Q: What surface of the target, an actinomycete bleomycin resistance protein, does this minibinder cover?

The target sequence is: MAATEPDRAKAMARRLRARMDADGIPITHSHALELVAAALGHRDWNTAAAALSAETRAASTDSENRETDATPSVSHPVTVPILRTFPGEEAERFYVGYLGFQLDWEHRFDDGMPLYRQVSREGCVLHLSEHHGDATPGSAVRIRVADVHALQRRLEADPLYPLRIGVTVQEWGADLVVPDPFGNRLVFHTP

The starting binder is: DREYLEWLVMGLAEVRFYQRQALAVVRAYRRGEATLAEYRENRFHYRNFRRFAREYERQIAAL

This is the structural model for those sequences.
């Protein structure tokens, strides 16, 4: 059976990334997908994937509808950090289950290949990558939240992750540093 | 296939490196050479990276 149109587009992104890496210009997995989407005439990869799949009804309606509705808070932020994650259920358990992020979409280039996911919460968008070349453990991101004290109380009440997390008052606001299971740090901040 | 196996082996090596790094800090604490905060964070990392290594090993074994 021939590869589907989304499978061909994903293979295109993989080849593009491999060629650019060979030429000394490494790009991320996310960047390669967005470049392929742009080359195919779409605003972003989510839109391209929906348009290319015979089973795209759910994805295509949300992307097209949001653009025409002019809903900035759900549009694409200027910067999307990519964080290193590893196979298994821990990334979803920690980011979705513990921190309260929403899993927006996930993508796997080929069967068995690394998973790449988008999660979001209150205007913050992160990508979680199982690709060893996209990121390494030890990254930190600062994330503005409405009330870091409320967040700290919720996380403290949940015994799933027994980390000592406290709010540190800074000159310009309050910070809550939360290490993730992958060696990254999330610095939640309330001005 | 070969590409998938190579990806798993690279991931396992990466995770084992961080697992060893975390364990070194746990051991340093027991010798009085690290803070309690460092110990707690690296115990968390050690357990997690051990879990990730086991997942890679499981997938390699299934090939």
């Amino acid at each position: 059976m021939a590869a589907t149109e989304p499978d061909r587009a994903k293979a295109m992104a993989r080849r593009l990334r491999a060629r650019m890496d060979a030429d000394g210009i490494p790009i991320t997995h996310s960047h390669a997908l967005e470049l392929v989407a742009a080359a195919l005439g779409h605003r972003d990869w989510n839109t391209a994937a929906a348009a290319l799949s015979a089973e795209t009804r759910a994805a295509s309606t949300d992307s097209e509808n949001r653009e025409t509705d002019a809903t900035p808070s759900v549009s694409h932020p200027v910067t999307v950090p990519i964080l290193r994650t590893f196979p298994g259920e821990e990334a979803e358990r920690f980011y979705v289950g513990y921190l309260g992020f929403q899993l927006d979409w996930e993508h796997r280039f080929d069967d068995g290949m690394p998973l790449y996911r988008q999660v979001s919460r209150e205007g913050c968008v992160l990508h979680l990558s199982e690709h060893h070349g996209d990121a390494t453990p030890g990254s930190a991101v600062r994330i503005r939240v409405a009330d870091v004290h409320a967040l700290q109380r919720r996380l403290e009440a949940d015994p799933l992750y027994p980390l000592r997390i406290g709010v540190t008052v800074q000159e310009w606001g309050a910070d809550l540093v939360v290490p993730d299971p992958f060696g990254n740090r999330l610095v939640f901040h309330t001005p | 296939d070969r590409e998938y196996l190579e990806w798993l082996v690279m991931g396992l090596a990466e995770v084992r490196f961080y697992q060893r790094q975390a364990l070194a800090v746990v051991r340093a604490y027991r010798r009085g050479e690290a803070t309690l905060a460092e110990y707690r964070e690296n115990r968390f990392h050690y357990r997690n990276f051990r879990r990730f290594a086991r997942e890679y090993e499981r997938q390699i074994a299934a090939l």

A: Its two helices lie across a surface made mostly of loops, where prolines and phenylalanines mix with charged side chains. All structures and outcomes here are computed, and none is measured.

Q: What does the first step, E55H+Y56R in the second helix, do?

A: Predicted binding is reduced. His55 still touches target Pro87, but Arg56 only grazes it, whereas Tyr56 rests against both Pro87 and Phe86. First-helix contacts also disappear. Losing aromatic cover may be the cause, though the edits are not separated. The start remains the parent sequence, the best design so far.

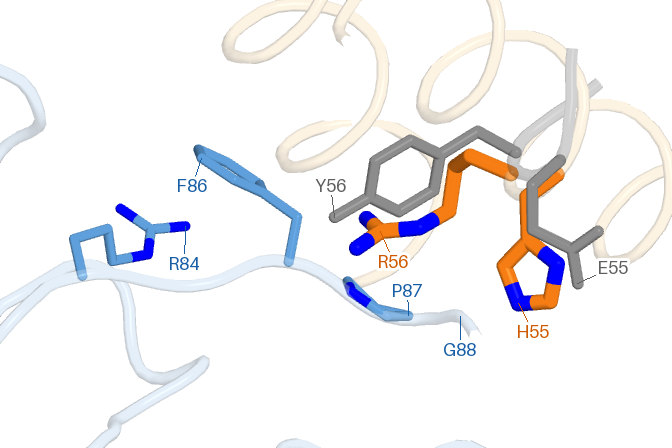
E55H+Y56R near target Phe86 and Pro87, with old side chains gray, new ones orange and target residues blue. In every panel, a dashed line is a polar contact in that particular model; the text goes by what most predictions agree on, which may be fewer bonds.

Q: And Y4R+W7Y, in the first helix?

A: Computed binding goes up, and this becomes the parent sequence. Arg4 keeps tyrosine's contact with target Gly112 and adds Met113. Tyr7, like tryptophan, meets target Pro114, but trades Pro87 for Met113. Covering that methionine may help, though neither edit can be credited alone.

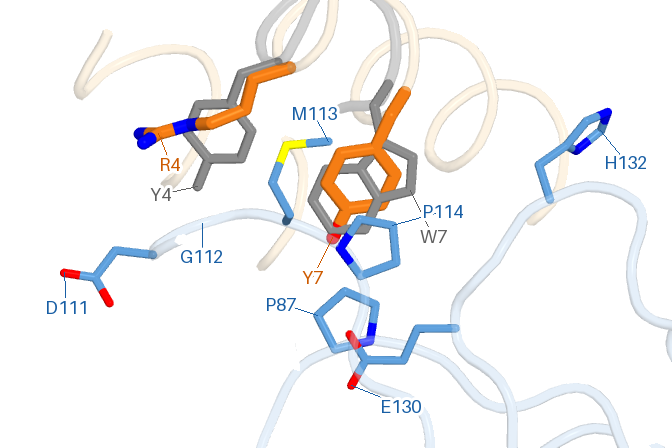
Y4R+W7Y beside target Gly112, Met113 and Pro114.

Q: What about M10Y+F44I, one in each helix?

A: This is a poorer predicted binder, and it shifts on the target. Tyr10 retains methionine's contact with target His132, reaches Leu16, Arg19 and Met20, and hydrogen-bonds to Asp23. Ile44 loses the hold that Phe44 has on target Tyr161, Leu163 and Pro179 through Pro181. The new contacts apparently fail to compensate.

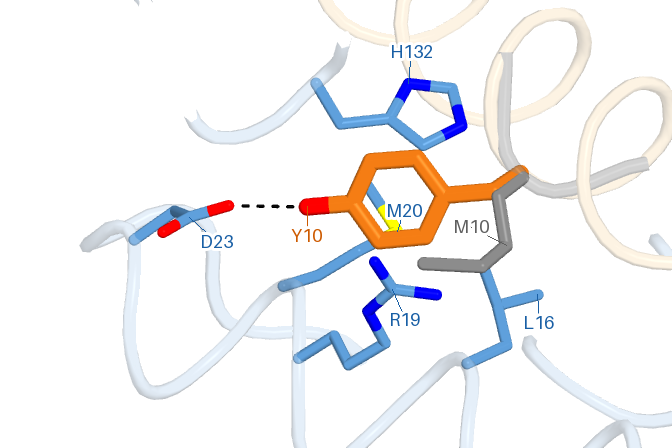
M10Y near target Leu16, Arg19, Met20, Asp23 and His132, with the old binder overlaid on the new pose.

Q: How does E55R fare?

A: Predicted binding is improved, and Arg55 joins the parent sequence. Glu55 simply touches target Pro87; arginine hydrogen-bonds to that residue's backbone, lies against Gly88 and forms a salt bridge with Glu90. A long, positive side chain plausibly suits this acidic spot better than another acid.

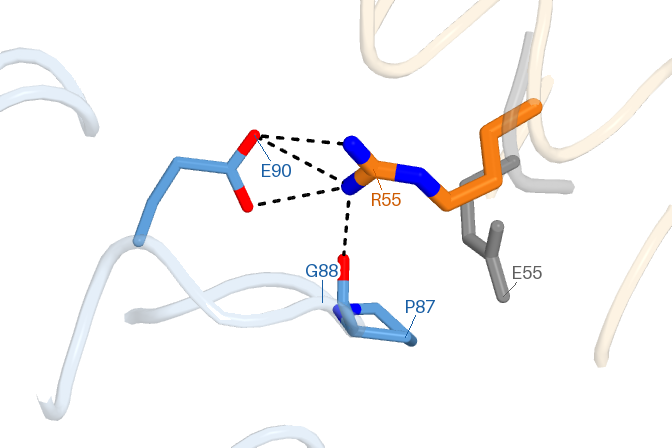
E55R with target Pro87, Gly88 and Glu90.

Q: And F52H, a helical turn away?

A: Computed binding is essentially unchanged, so Phe52 stays. Histidine preserves the contacts with target Phe86, Glu90 and Phe182, and hydrogen-bonds to the Pro181 backbone instead of resting against that residue. A more polar ring seems tolerable here.

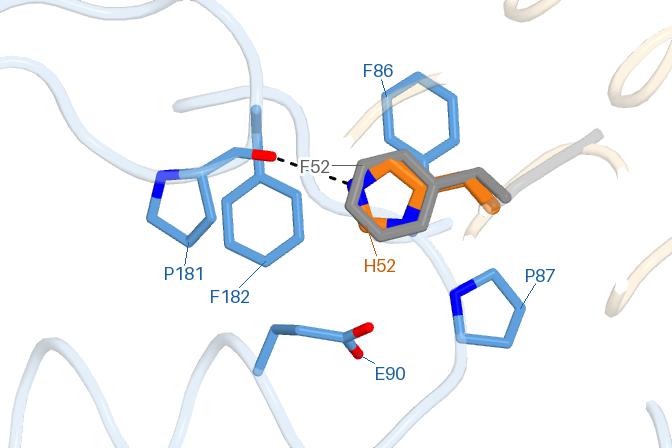
F52H among target Phe86, Glu90, Pro181 and Phe182.

Q: What happens with F52R+R55Y?

A: Computed binding goes down sharply. Arg52 keeps target Phe86 and takes over the bonds to Pro87 and Glu90, but gives up Pro181 and Phe182. Tyr55 merely touches target Pro87. Relocating the polar bonds apparently cannot replace having both Phe52 and Arg55.

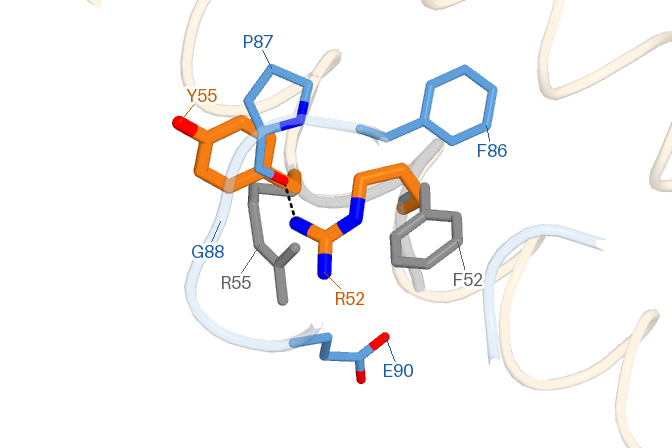
F52R+R55Y near target Phe86, Pro87 and Glu90, with the old binder overlaid on the new pose.

Q: What does R4L+R40W do?

A: Predicted binding stays about level, and neither edit is kept. In the parent sequence's current model, both arginines only brush the target. Leu4 meets target Met113, and Trp40 covers Tyr161, Pro162 and Leu163. Binder Phe44 moves off the last two, so the contacts may be largely redistributed.

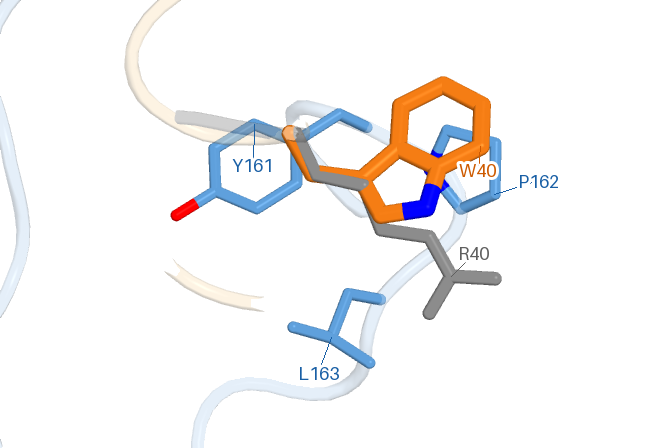
R40W beside target Tyr161, Pro162 and Leu163, with the old binder overlaid on the new pose.

Q: And the step Y18N+F52K?

A: It gives a far poorer predicted binder. Asn18, like tyrosine, touches target Pro137. Lys52 keeps target Phe86 and Phe182, pairs with Glu90 and hydrogen-bonds to the Pro181 backbone. These contacts do not explain the drop, though replacing rings with polar groups over nonpolar surface could be costly.

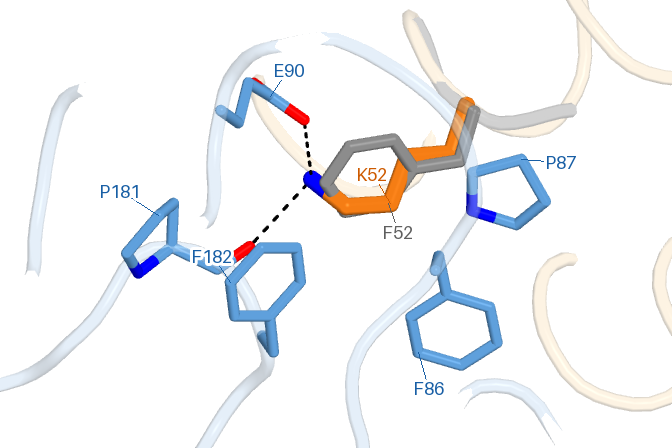
F52K among target Phe86, Glu90, Pro181 and Phe182.

Q: What about E3A, near the binder's amino terminus?

A: Predicted binding is effectively unchanged, and Glu3 stays. Neither side chain makes lasting contact with the target, which probably explains the indifference.

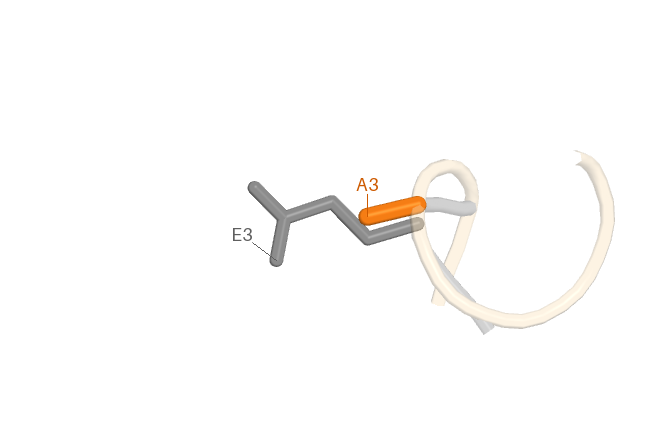
E3A, with no target residue close enough to draw.

Q: How does R55H compare with the parent sequence?

A: Computed binding goes down. Histidine rests against target Pro87 but loses arginine's backbone hydrogen bond, Gly88 contact and Glu90 salt bridge. Being shorter and mostly neutral, it probably lacks the reach and charge.

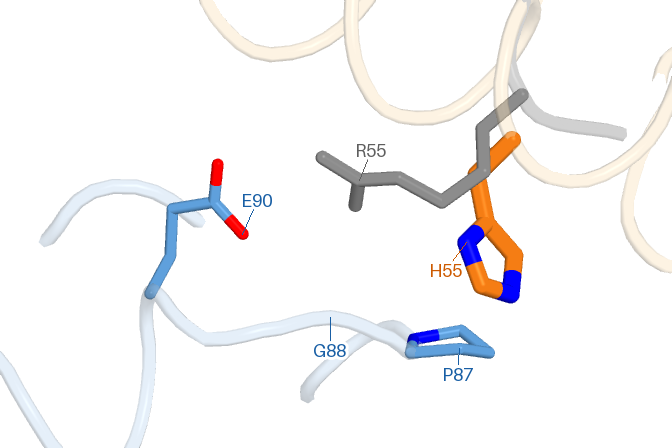
R55H with target Pro87, Gly88 and Glu90.

Q: And R55Y alone?

A: Predicted binding is reduced here too. Tyrosine likewise contacts only target Pro87, and its hydroxyl cannot supply a salt bridge. The decline is smaller than with F52R+R55Y, suggesting that F52R adds its own penalty in that pair.

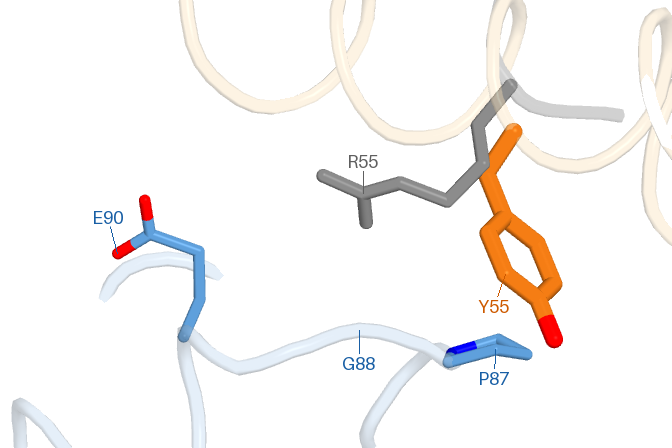
R55Y beside target Pro87, Gly88 and Glu90.

Q: What comes of F44I+R55F?

A: Predicted binding is greatly reduced. Ile44 keeps target Pro162 and Leu163 but loses Pro179, Asp180 and Pro181, apparently being too small to span both patches. Phe55 touches target Pro87 without arginine's polar bonds. Both losses may contribute.

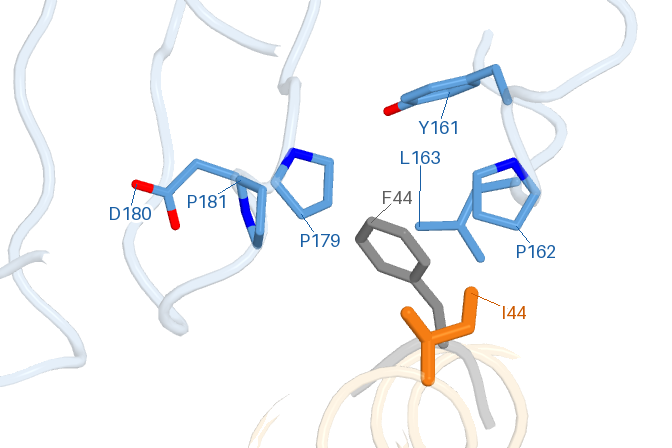
F44I near target Pro162, Leu163 and Pro179 through Pro181.

Q: What about M10E, in the first helix?

A: Computed binding holds roughly steady, so Met10 remains. Glutamate keeps the contact with target His132 and adds a hydrogen bond, but binder Glu14 loses its own bond to that histidine. The exchange may cancel out.

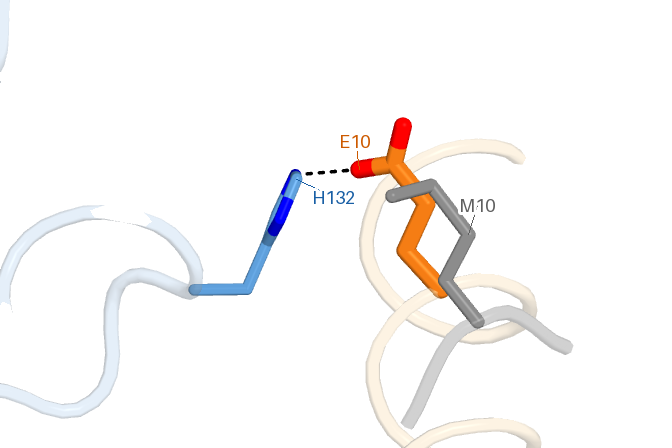
M10E beside target His132.

Q: And Y18T+H45F?

A: The pair makes a poorer predicted binder. Phe45 adds target Pro179 to histidine's Gly183 contact, while the short Thr18 scarcely reaches target Pro137, where tyrosine rests. Uncovering that proline may outweigh the gain, but neither edit is tested alone.

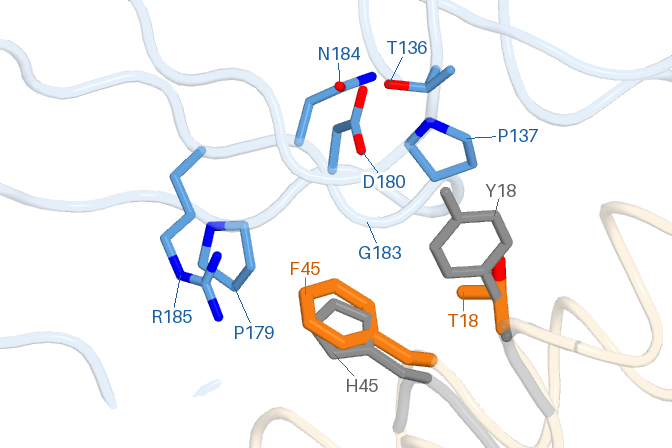
Y18T+H45F near target Pro137, Pro179 and Gly183.

Q: What does H45W+Q59M, in the second helix, do?

A: It yields a better predicted binder, and both edits enter the parent sequence. Where histidine touches only target Gly183, Trp45 also meets Pro179 and Arg185 and hydrogen-bonds to the Asp180 backbone. Met59 reaches target Pro87, whereas glutamine has no stable partner. Tryptophan's broad ring and hydrogen-bond donor, methionine's nonpolar chain, or both could be responsible.

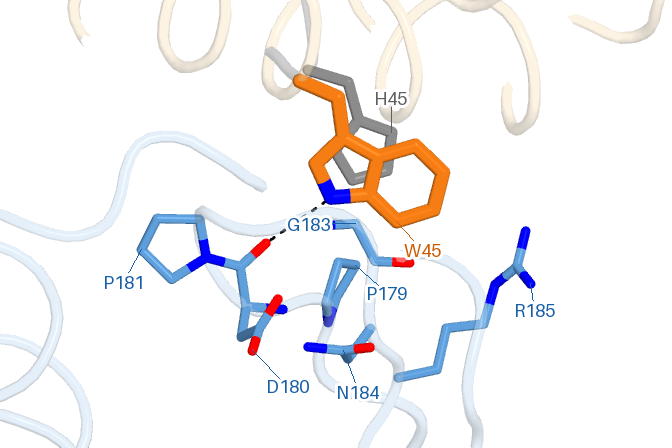
H45W with target Pro179, Asp180, Gly183 and Arg185.

Q: How about Y7W, restoring the starting residue?

A: Predicted binding is about the same, so Tyr7 stays. Tryptophan retains target Met113 and Pro114, adds Pro87 and Gly112, and hydrogen-bonds to the Gly112 backbone. Why those additions bring no benefit is unclear from the contacts.

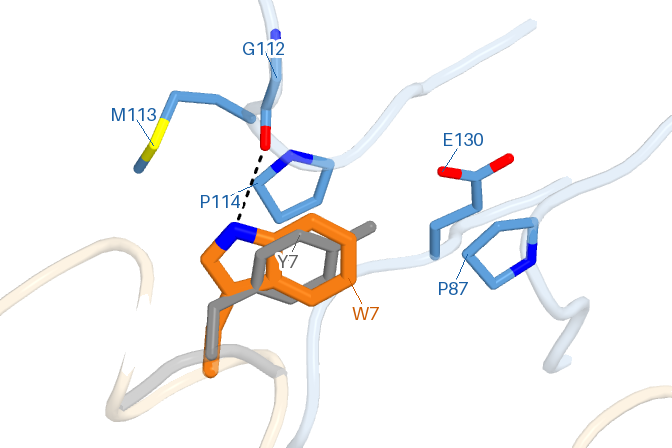
Y7W among target Pro87, Gly112, Met113 and Pro114.

Q: And V15W+N48M?

A: Computed binding goes down steeply, and the binder can no longer be placed reliably. In the parent sequence, Val15 touches target Phe86 and Asn48 touches target Pro181. Bulky tryptophan might crowd the interface, but without a dependable structure neither edit can be blamed.

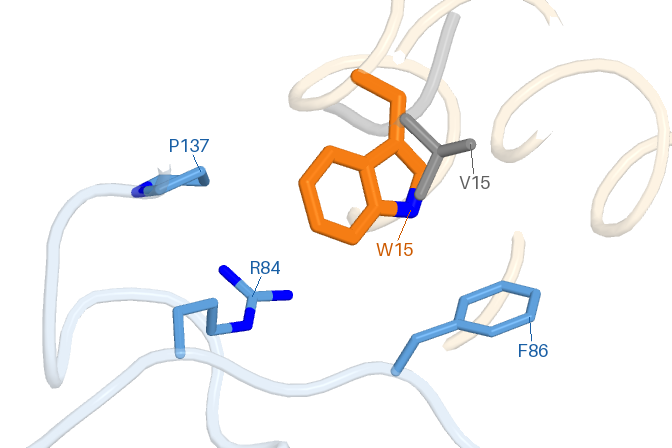
V15W near target Arg84, Phe86 and Pro137.

Q: Which design is best overall?

A: The one carrying Y4R+W7Y+H45W+E55R+Q59M, a far better predicted binder than the start, with a confidently modelled interface.

Its sequence is: DRERLEYLVMGLAEVRFYQRQALAVVRAYRRGEATLAEYRENRFWYRNFRRFARRYERMIAAL

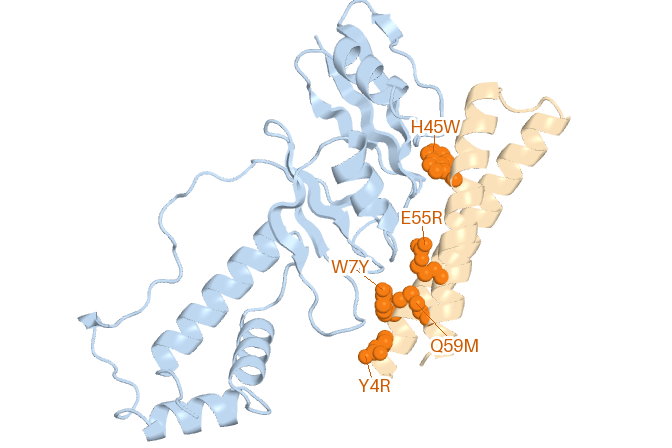
The final complex, with the target pale blue, the binder pale orange and side chains that differ from the start as orange spheres.

Q: So what does this target want from a binder?

A: The predictions favor rings over its prolines and phenylalanines: binder Phe44 spanning target Pro162 and Pro181, phenylalanine or histidine at binder position 52 against target Phe86 and Phe182, and probably Tyr18 and Tyr56. At position 55 they favor arginine, which reaches both target Glu90 and the Pro87 backbone. Binder Trp45 with Met59, and Arg4 with Tyr7, are favored as pairs. Binder Phe49 and the salt bridges from Glu14, Glu41 and Arg51 to target Arg84, Arg185 and Glu90 also line the interface, though no edit tests them.

Binder positions 3, 4, 7, 10 and 40 tolerate some variation. The predictions argue against rings at 55 and, from combined edits only, against isoleucine at 44, lysine or arginine at 52, small polar residues at 18, and added bulk at 15 and 48.